# Nanobody variants against a LexA DNA binding domain-containing protein

The target is a LexA DNA binding domain-containing protein from Natronincola.

Target sequence: MGNGKLSILRAIEKYIRENGFNPTVGEVCRSLSIYSPNKVHSYLNQLEVLGIIEKQEIFQRGAMKITDKGREVIRAYEIIG

Starting nanobody, numbered sequentially along the chain: QVQLQESGGGVVGPGGSLRLACAFSGRIPSLTAMAWFRQTPGEERDFVAAILVLLGSTSYGDFVEGRFTITRDNAKNTVNLQMNFLKPEDTADYYCAAVMFDRLLRPTLYWGQGTQVTVSS

Predicted starting complex, target first:
Amino acid sequence: MGNGKLSILRAIEKYIRENGFNPTVGEVCRSLSIYSPNKVHSYLNQLEVLGIIEKQEIFQRGAMKITDKGREVIRAYEIIG
Amino acid sequence: QVQLQESGGGVVGPGGSLRLACAFSGRIPSLTAMAWFRQTPGEERDFVAAILVLLGSTSYGDFVEGRFTITRDNAKNTVNLQMNFLKPEDTADYYCAAVMFDRLLRPTLYWGQGTQVTVSS
Repeated sequence: MGNGKLSILRAIEKYIRENGFNPTVGEVCRSLSIYSPNKVHSYLNQLEVLGIIEKQEIFQRGAMKITDKGREVIRAYEIIG
Repeated sequence: QVQLQESGGGVVGPGGSLRLACAFSGRIPSLTAMAWFRQTPGEERDFVAAILVLLGSTSYGDFVEGRFTITRDNAKNTVNLQMNFLKPEDTADYYCAAVMFDRLLRPTLYWGQGTQVTVSS
């Protein structure tokens, strides 16, 4: 199984697929209750530094967008893993 | 152009160990993952192990049962497969693969030539 960063990334992708819009940090935290909020924030920061997600402000709603590089990571996992 | 070269295969007794290496050359700006597969004659390729380049996450085929470890050495541009407690059923050609994406996010798999692992009693 992948590490916490991969779990967070896949949760964001799942949320977008199911809801049709990008999640906030709070929405990700609620979907991944096995991680503490501090841990989720740490993983999200790491994903942002790696360029896999980026913050997106739309109508003052702070959401997280998966970048093209992030979609590559997800697609590679699906092809190989 | 990306080139993959496997090494480290050979003949070993049951319970033995081997370390496979996959070296790649060239700059790979969209390399996303590297993996090992294996194949016996007349059968489809089986997934052995993979590592996601940016995240470092690893995954393994069920038959591995904790016996193999995939690692990446960025300094040497290699991905290694440490294989321990080898069994006769691990006998196969082992192939390294790389997943890259183009500017249109279309995936391409590149394969190495393979290295034979033989576990004989």

All structures and outcomes described here are model predictions, not experimental measurements.

## 1. L52V/T58I

L52V/T58I is inferior by the score to the starting design, which remains the reference. In CDR2, binder Leu52 rests against target Leu6 and Tyr77, while binder Thr58 only grazes target Met1. The variant has no reliable pose. The shorter valine may fail to reach Leu52's partners, but the two mutations cannot be separated.

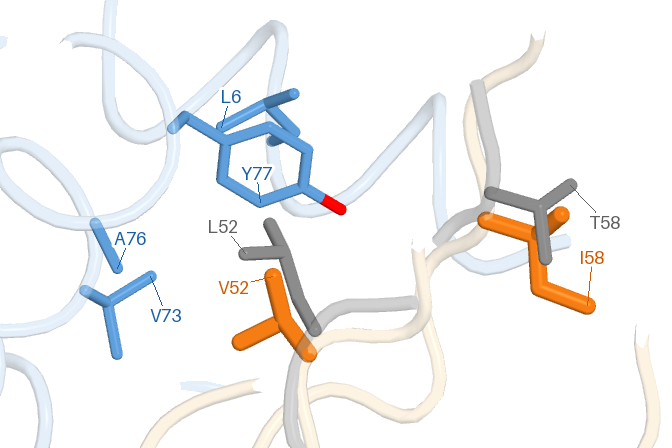
L52V/T58I near target Leu6, Val73, Ala76 and Tyr77, with old side chains in gray, new ones in orange and target residues in blue. Only one of the repeated predictions is pictured each time, with dashes for its possible hydrogen bonds; some don't hold up in repeat predictions, and the text doesn't count them.

## 2. T32V

With T32V, predicted binding is weaker than in the reference. Binder Thr32, in CDR1, lies against Glu72, Val73 and Ala76 on a target helix, and the model cannot place the valine variant with confidence. Valine has nearly the same shape but a methyl in place of the hydroxyl, so that polar group may matter.

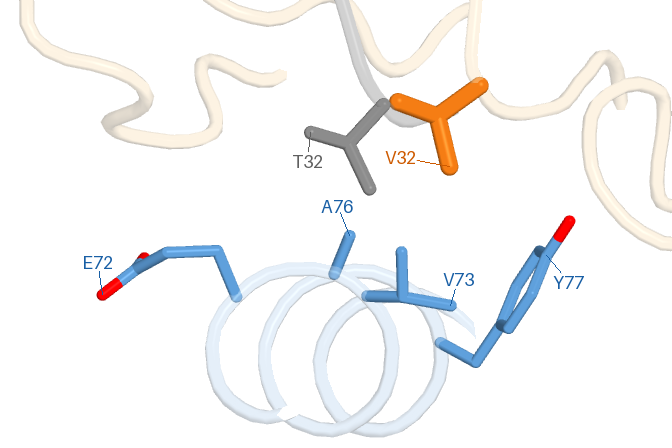
T32V with target Glu72, Val73, Ala76 and Tyr77.

## 3. L109M

L109M scores as inferior to the reference. Binder Leu109, in CDR3, makes only marginal contact with target Ile79, yet the longer, more flexible methionine leaves no dependable pose. So small a contact does not explain the result.

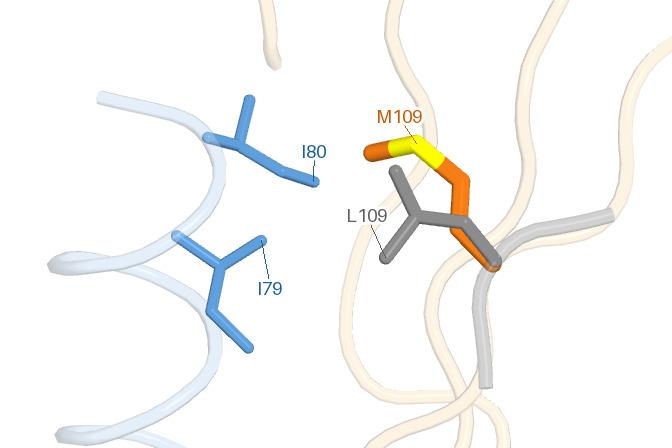
L109M laid onto the reference pose, with target Ile79 and Ile80.

## 4. L55I

L55I gives stronger predicted binding and becomes the reference. Binder Ile55, in CDR2, keeps leucine's packing against target Lys5, Leu6, Ile52 and Val73, and adds a backbone hydrogen bond to Lys5. Isoleucine branches closer to the backbone, which may hold the loop in a shape suited to that bond.

Other contacts shift too. Binder Leu52 gains target Ala76, and binder Val99 gains target Ile79. Binder Leu54 trades target Ile52 and Lys69 for Val73, while binder Ala50 loses target Ile80.

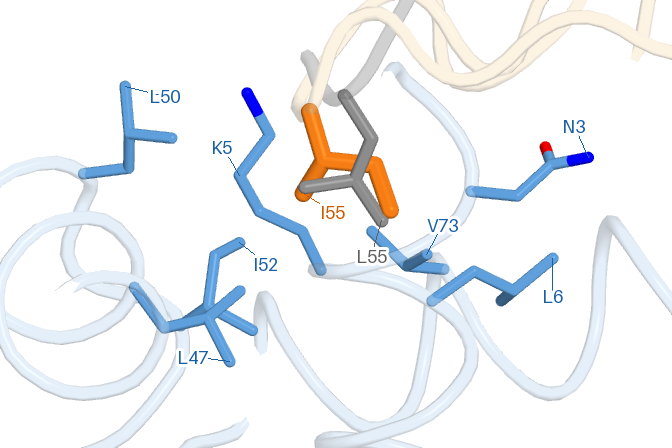
L55I with target Asn3, Lys5, Leu6, Leu47, Leu50, Ile52 and Val73.

## 5. L52M/V99A

Predicted binding is far weaker for L52M/V99A. In the reference, binder Leu52 sits against target Leu6, Val73, Ala76 and Tyr77, and binder Val99, in CDR3, covers target Ala76, Ile79 and Ile80. No convincing pose emerges for the variant. Methionine changes the shape of one hydrophobic contact and alanine shrinks the other, so either could be responsible.

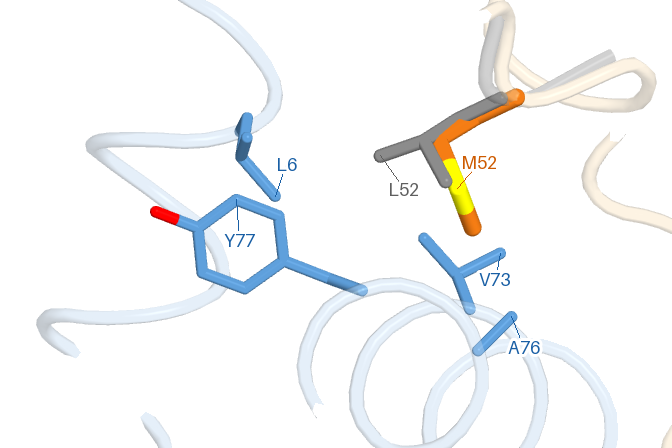
L52M laid onto the reference pose, with target Leu6, Val73, Ala76 and Tyr77.

## 6. I28T/L54P

I28T/L54P is superior by the score, and both mutations enter the reference. Binder position 28, in CDR1, has no lasting target contact with either side chain. In CDR2, binder Leu54 packs against target Val73, whereas Pro54 meets both Val73 and Lys69. Proline restricts the backbone and may steady the loop, although this variant alone cannot assign the credit.

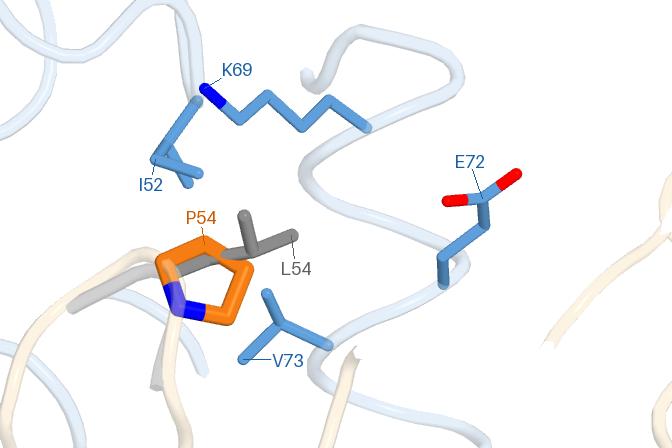
L54P with target Ile52, Lys69, Glu72 and Val73.

## 7. L105G/L109V

The CDR3 pair L105G/L109V strengthens predicted binding and is carried into the reference. Binder Leu105 lies against target Asp68 and Glu72, while Gly105 only brushes Glu72. Binder Val109, like the leucine it replaces, just skims target Ile79. Elsewhere, binder Ala50 regains target Ile80 and binder Phe101 packs against target Ala76, while binder Thr32 loses target Glu72.

A hydrophobic leucine is a poor match for two acidic residues, so removing it may help the loop settle. Neither mutation is tested alone, however.

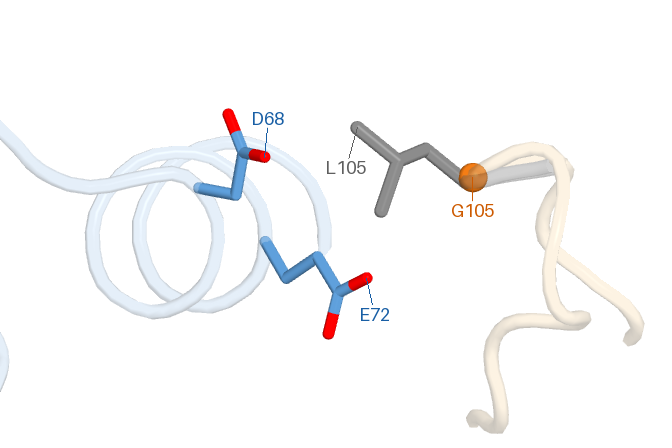
L105G with target Asp68 and Glu72.

## 8. P54L

Restoring leucine with P54L is inferior by the score. Both side chains touch target Lys69 and Val73, but nearby binder Leu52 loses its contact with target Val73. This single reversal shows that Pro54 contributes to the reference's score, probably by shaping CDR2, since its own partners are the same as leucine's.

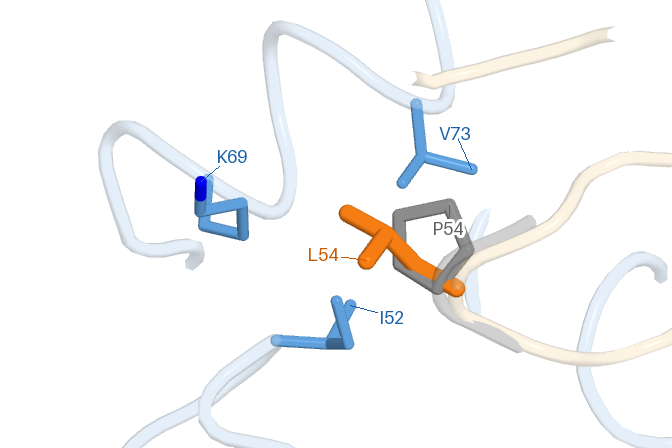
P54L with target Ile52, Lys69 and Val73.

## 9. T32V/P107A

T32V/P107A has much weaker predicted binding than the reference. Binder Val32 keeps threonine's contacts with target Val73 and Ala76 and adds Glu72. In CDR3, binder Pro107 packs against target Arg75 and Ile79, which Ala107 scarcely reaches. Losing the proline ring could be costly, but T32V has already scored poorly by itself.

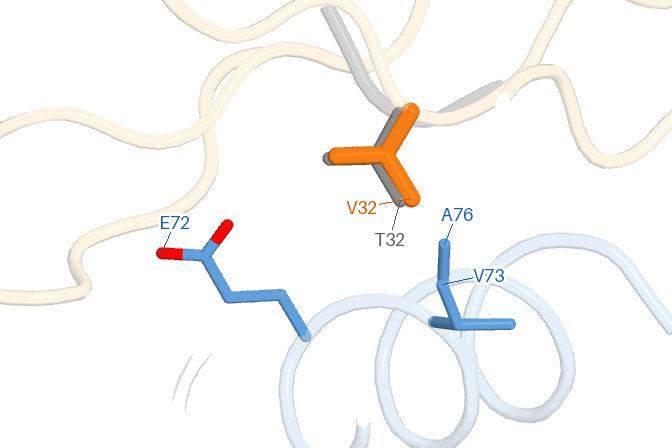
T32V with target Glu72, Val73 and Ala76.

## 10. T32V

On the current reference, T32V alone is far inferior by the score. Binder Val32 again adds target Glu72 to Val73 and Ala76, and binder Ala33 picks up target Ile80, so extra contacts do not guarantee a gain. One possible cost is a nonpolar methyl beside the target's charged Glu72. This mutation is enough for a large drop, which leaves the effect of P107A in variant 9 unresolved.

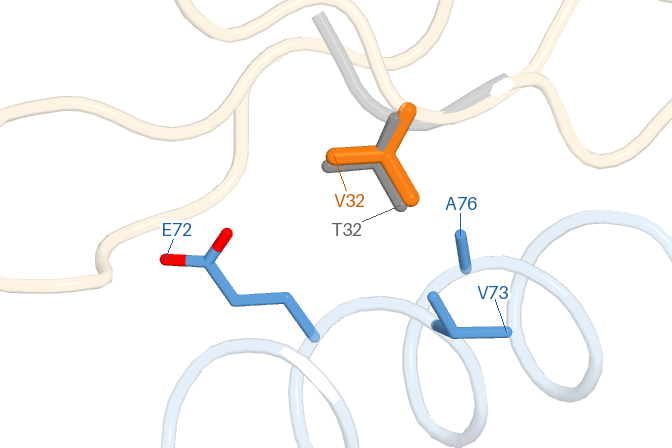
T32V shown against target Glu72, Val73 and Ala76.

## 11. F101H

F101H makes predicted binding much weaker. Binder Phe101, in CDR3, lies across target Glu72, Arg75 and Ala76, and the histidine variant cannot be placed reliably. The phenyl ring probably suits the alanine and the aliphatic stems of the two charged residues better than a smaller, polar ring does.

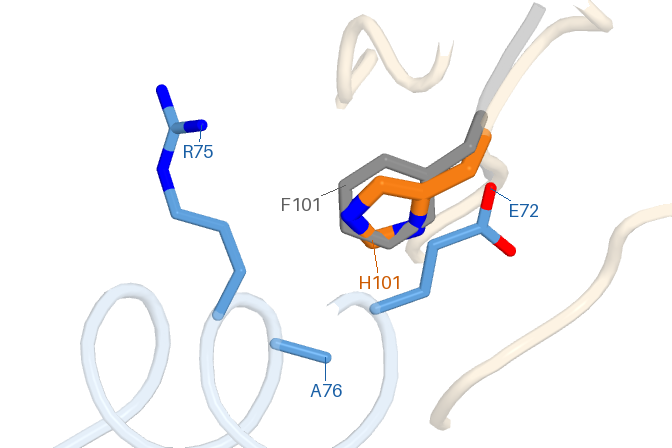
F101H laid onto the reference pose, with target Glu72, Arg75 and Ala76.

## 12. V99S/F101N

By the score, V99S/F101N is far inferior to the reference. Binder Val99 and Phe101 together cover the target helix at Glu72, Arg75, Ala76, Ile79 and Ile80. With small polar residues at both positions, the model finds no trustworthy pose. This fits a need for nonpolar packing, as F101H suggests, without isolating either mutation.

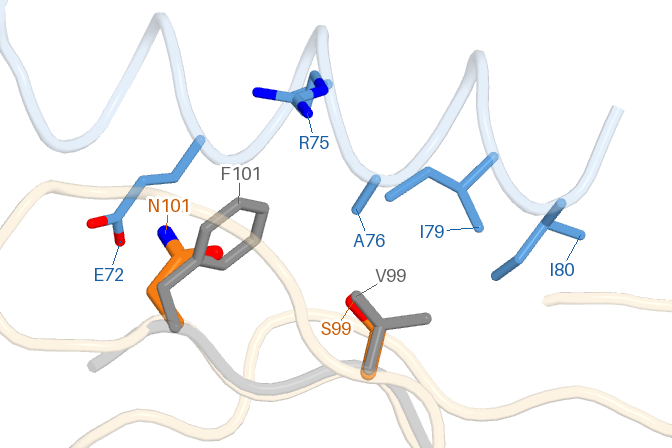
V99S/F101N laid onto the reference pose, with target Glu72, Arg75, Ala76, Ile79 and Ile80.

## 13. L52G/S57L

For L52G/S57L, predicted binding is far weaker. Glycine removes the binder side chain that bridges target Leu6 to Val73, Ala76 and Tyr77. Leucine adds bulk where binder Ser57, also in CDR2, lightly touches target Asn3, Lys5 and Leu6. The variant's pose is uncertain. Emptying a central hydrophobic site is a plausible cause, though crowding at binder position 57 may contribute.

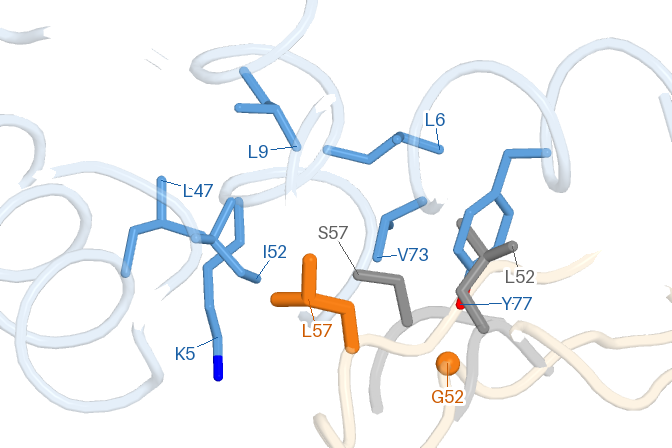
L52G/S57L with target Lys5, Leu6, Leu9, Leu47, Ile52, Val73 and Tyr77.

## 14. P54Y/S57Y

The P54Y/S57Y variant is inferior by the score. Binder Tyr54 retains target Lys69 and Val73, Tyr57 packs against target Asn3, Leu6 and Tyr77, and binder Ala33 gains target Ile80. However, binder Ile55 loses its backbone hydrogen bond to target Lys5, and binder Leu52 loses target Val73. Two large rings and the loss of proline may shift CDR2 enough to outweigh the added packing.

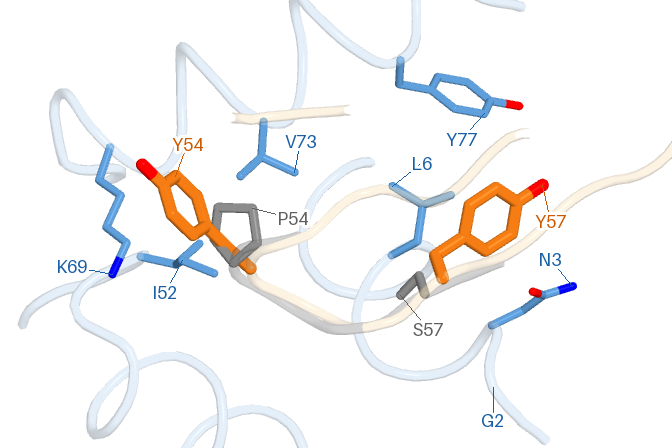
P54Y/S57Y with target Gly2, Asn3, Leu6, Ile52, Lys69, Val73 and Tyr77.

## 15. T32S/P54T

T32S/P54T weakens predicted binding by a large margin. Binder Thr32 packs against target Val73 and Ala76, whereas Ser32 only grazes Glu72 and Ala76. Binder Thr54 keeps target Lys69 and Val73, but binder Leu52 loses Val73, as in the other variants that replace Pro54.

Alongside the valine results, this suggests that binder position 32 uses both threonine's methyl and its hydroxyl. The accompanying loss of proline keeps that inference tentative.

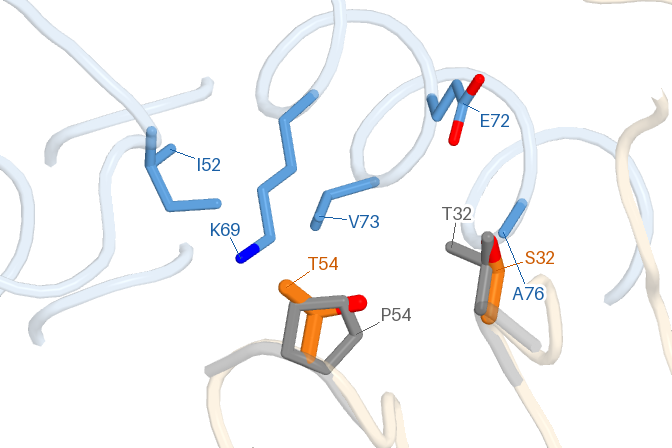
T32S/P54T with target Ile52, Lys69, Glu72, Val73 and Ala76.

## 16. A35R/P107I

With A35R/P107I, predicted binding is weaker and the reference stands. Binder Arg35, in CDR1, still touches target Ile80, but the binder's Ala50 and framework Phe47 lose that contact while its Ala33 and Leu52 gain it. Binder Leu52 also loses target Val73, and binder Ile107 keeps target Ile79 but gives up Arg75. The long, charged arginine may disrupt the hydrophobic pocket around target Ile80, though either mutation could explain the decline.

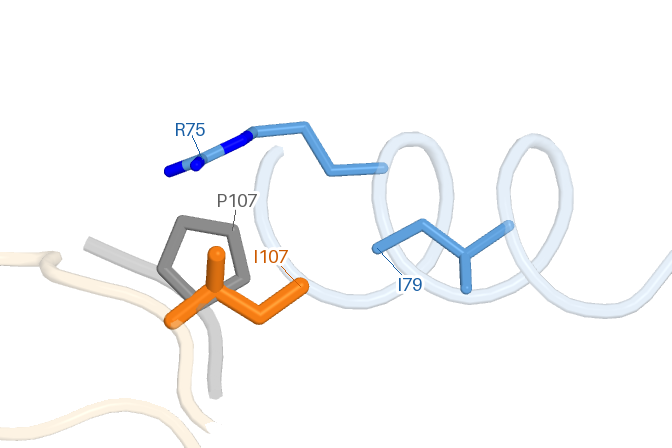
P107I with target Arg75 and Ile79.

## The best design and what the target favors

The best design is variant 7, which carries I28T/L54P/L55I/L105G/L109V. It is far superior to the starting design by the score, and its predicted interface is moderately confident.

Final sequence: QVQLQESGGGVVGPGGSLRLACAFSGRTPSLTAMAWFRQTPGEERDFVAAILVPIGSTSYGDFVEGRFTITRDNAKNTVNLQMNFLKPEDTADYYCAAVMFDRLGRPTVYWGQGTQVTVSS

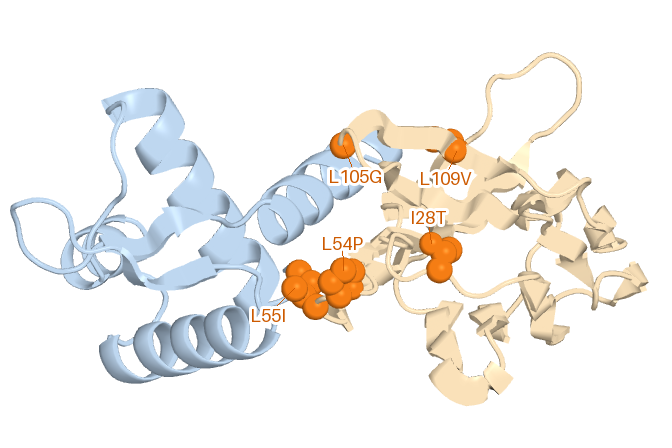
The whole final complex, with the target in pale blue, the binder in pale orange and side chains that differ from the start as orange spheres.

The predictions favor close, mostly nonpolar packing along the target helix from Lys69 to Ile80, extending to Lys5, Leu6 and Ile52. In the binder's CDR2, they favor leucine at 52 against target Leu6, Val73, Ala76 and Tyr77, a rigid proline at 54, and isoleucine at 55 with its backbone hydrogen bond to target Lys5. Binder position 32 does best with threonine, which is small and partly polar.

In the binder's CDR3, the favored arrangement has aromatic Phe101 across target Glu72, Arg75 and Ala76, with compact Val99 and Pro107 flanking target Ile79. The binder's Ala35, Phe47, Ala50 and Val99 form a hydrophobic setting for target Ile80.

Single mutations argue against the binder carrying valine at 32, histidine at 101, methionine at 109 or a return to leucine at 54. Paired mutations argue more tentatively against replacing its Leu52, shrinking Val99, adding bulk at 57, putting a long charged residue at 35, or keeping leucine at 105 beside the target's acidic Asp68 and Glu72.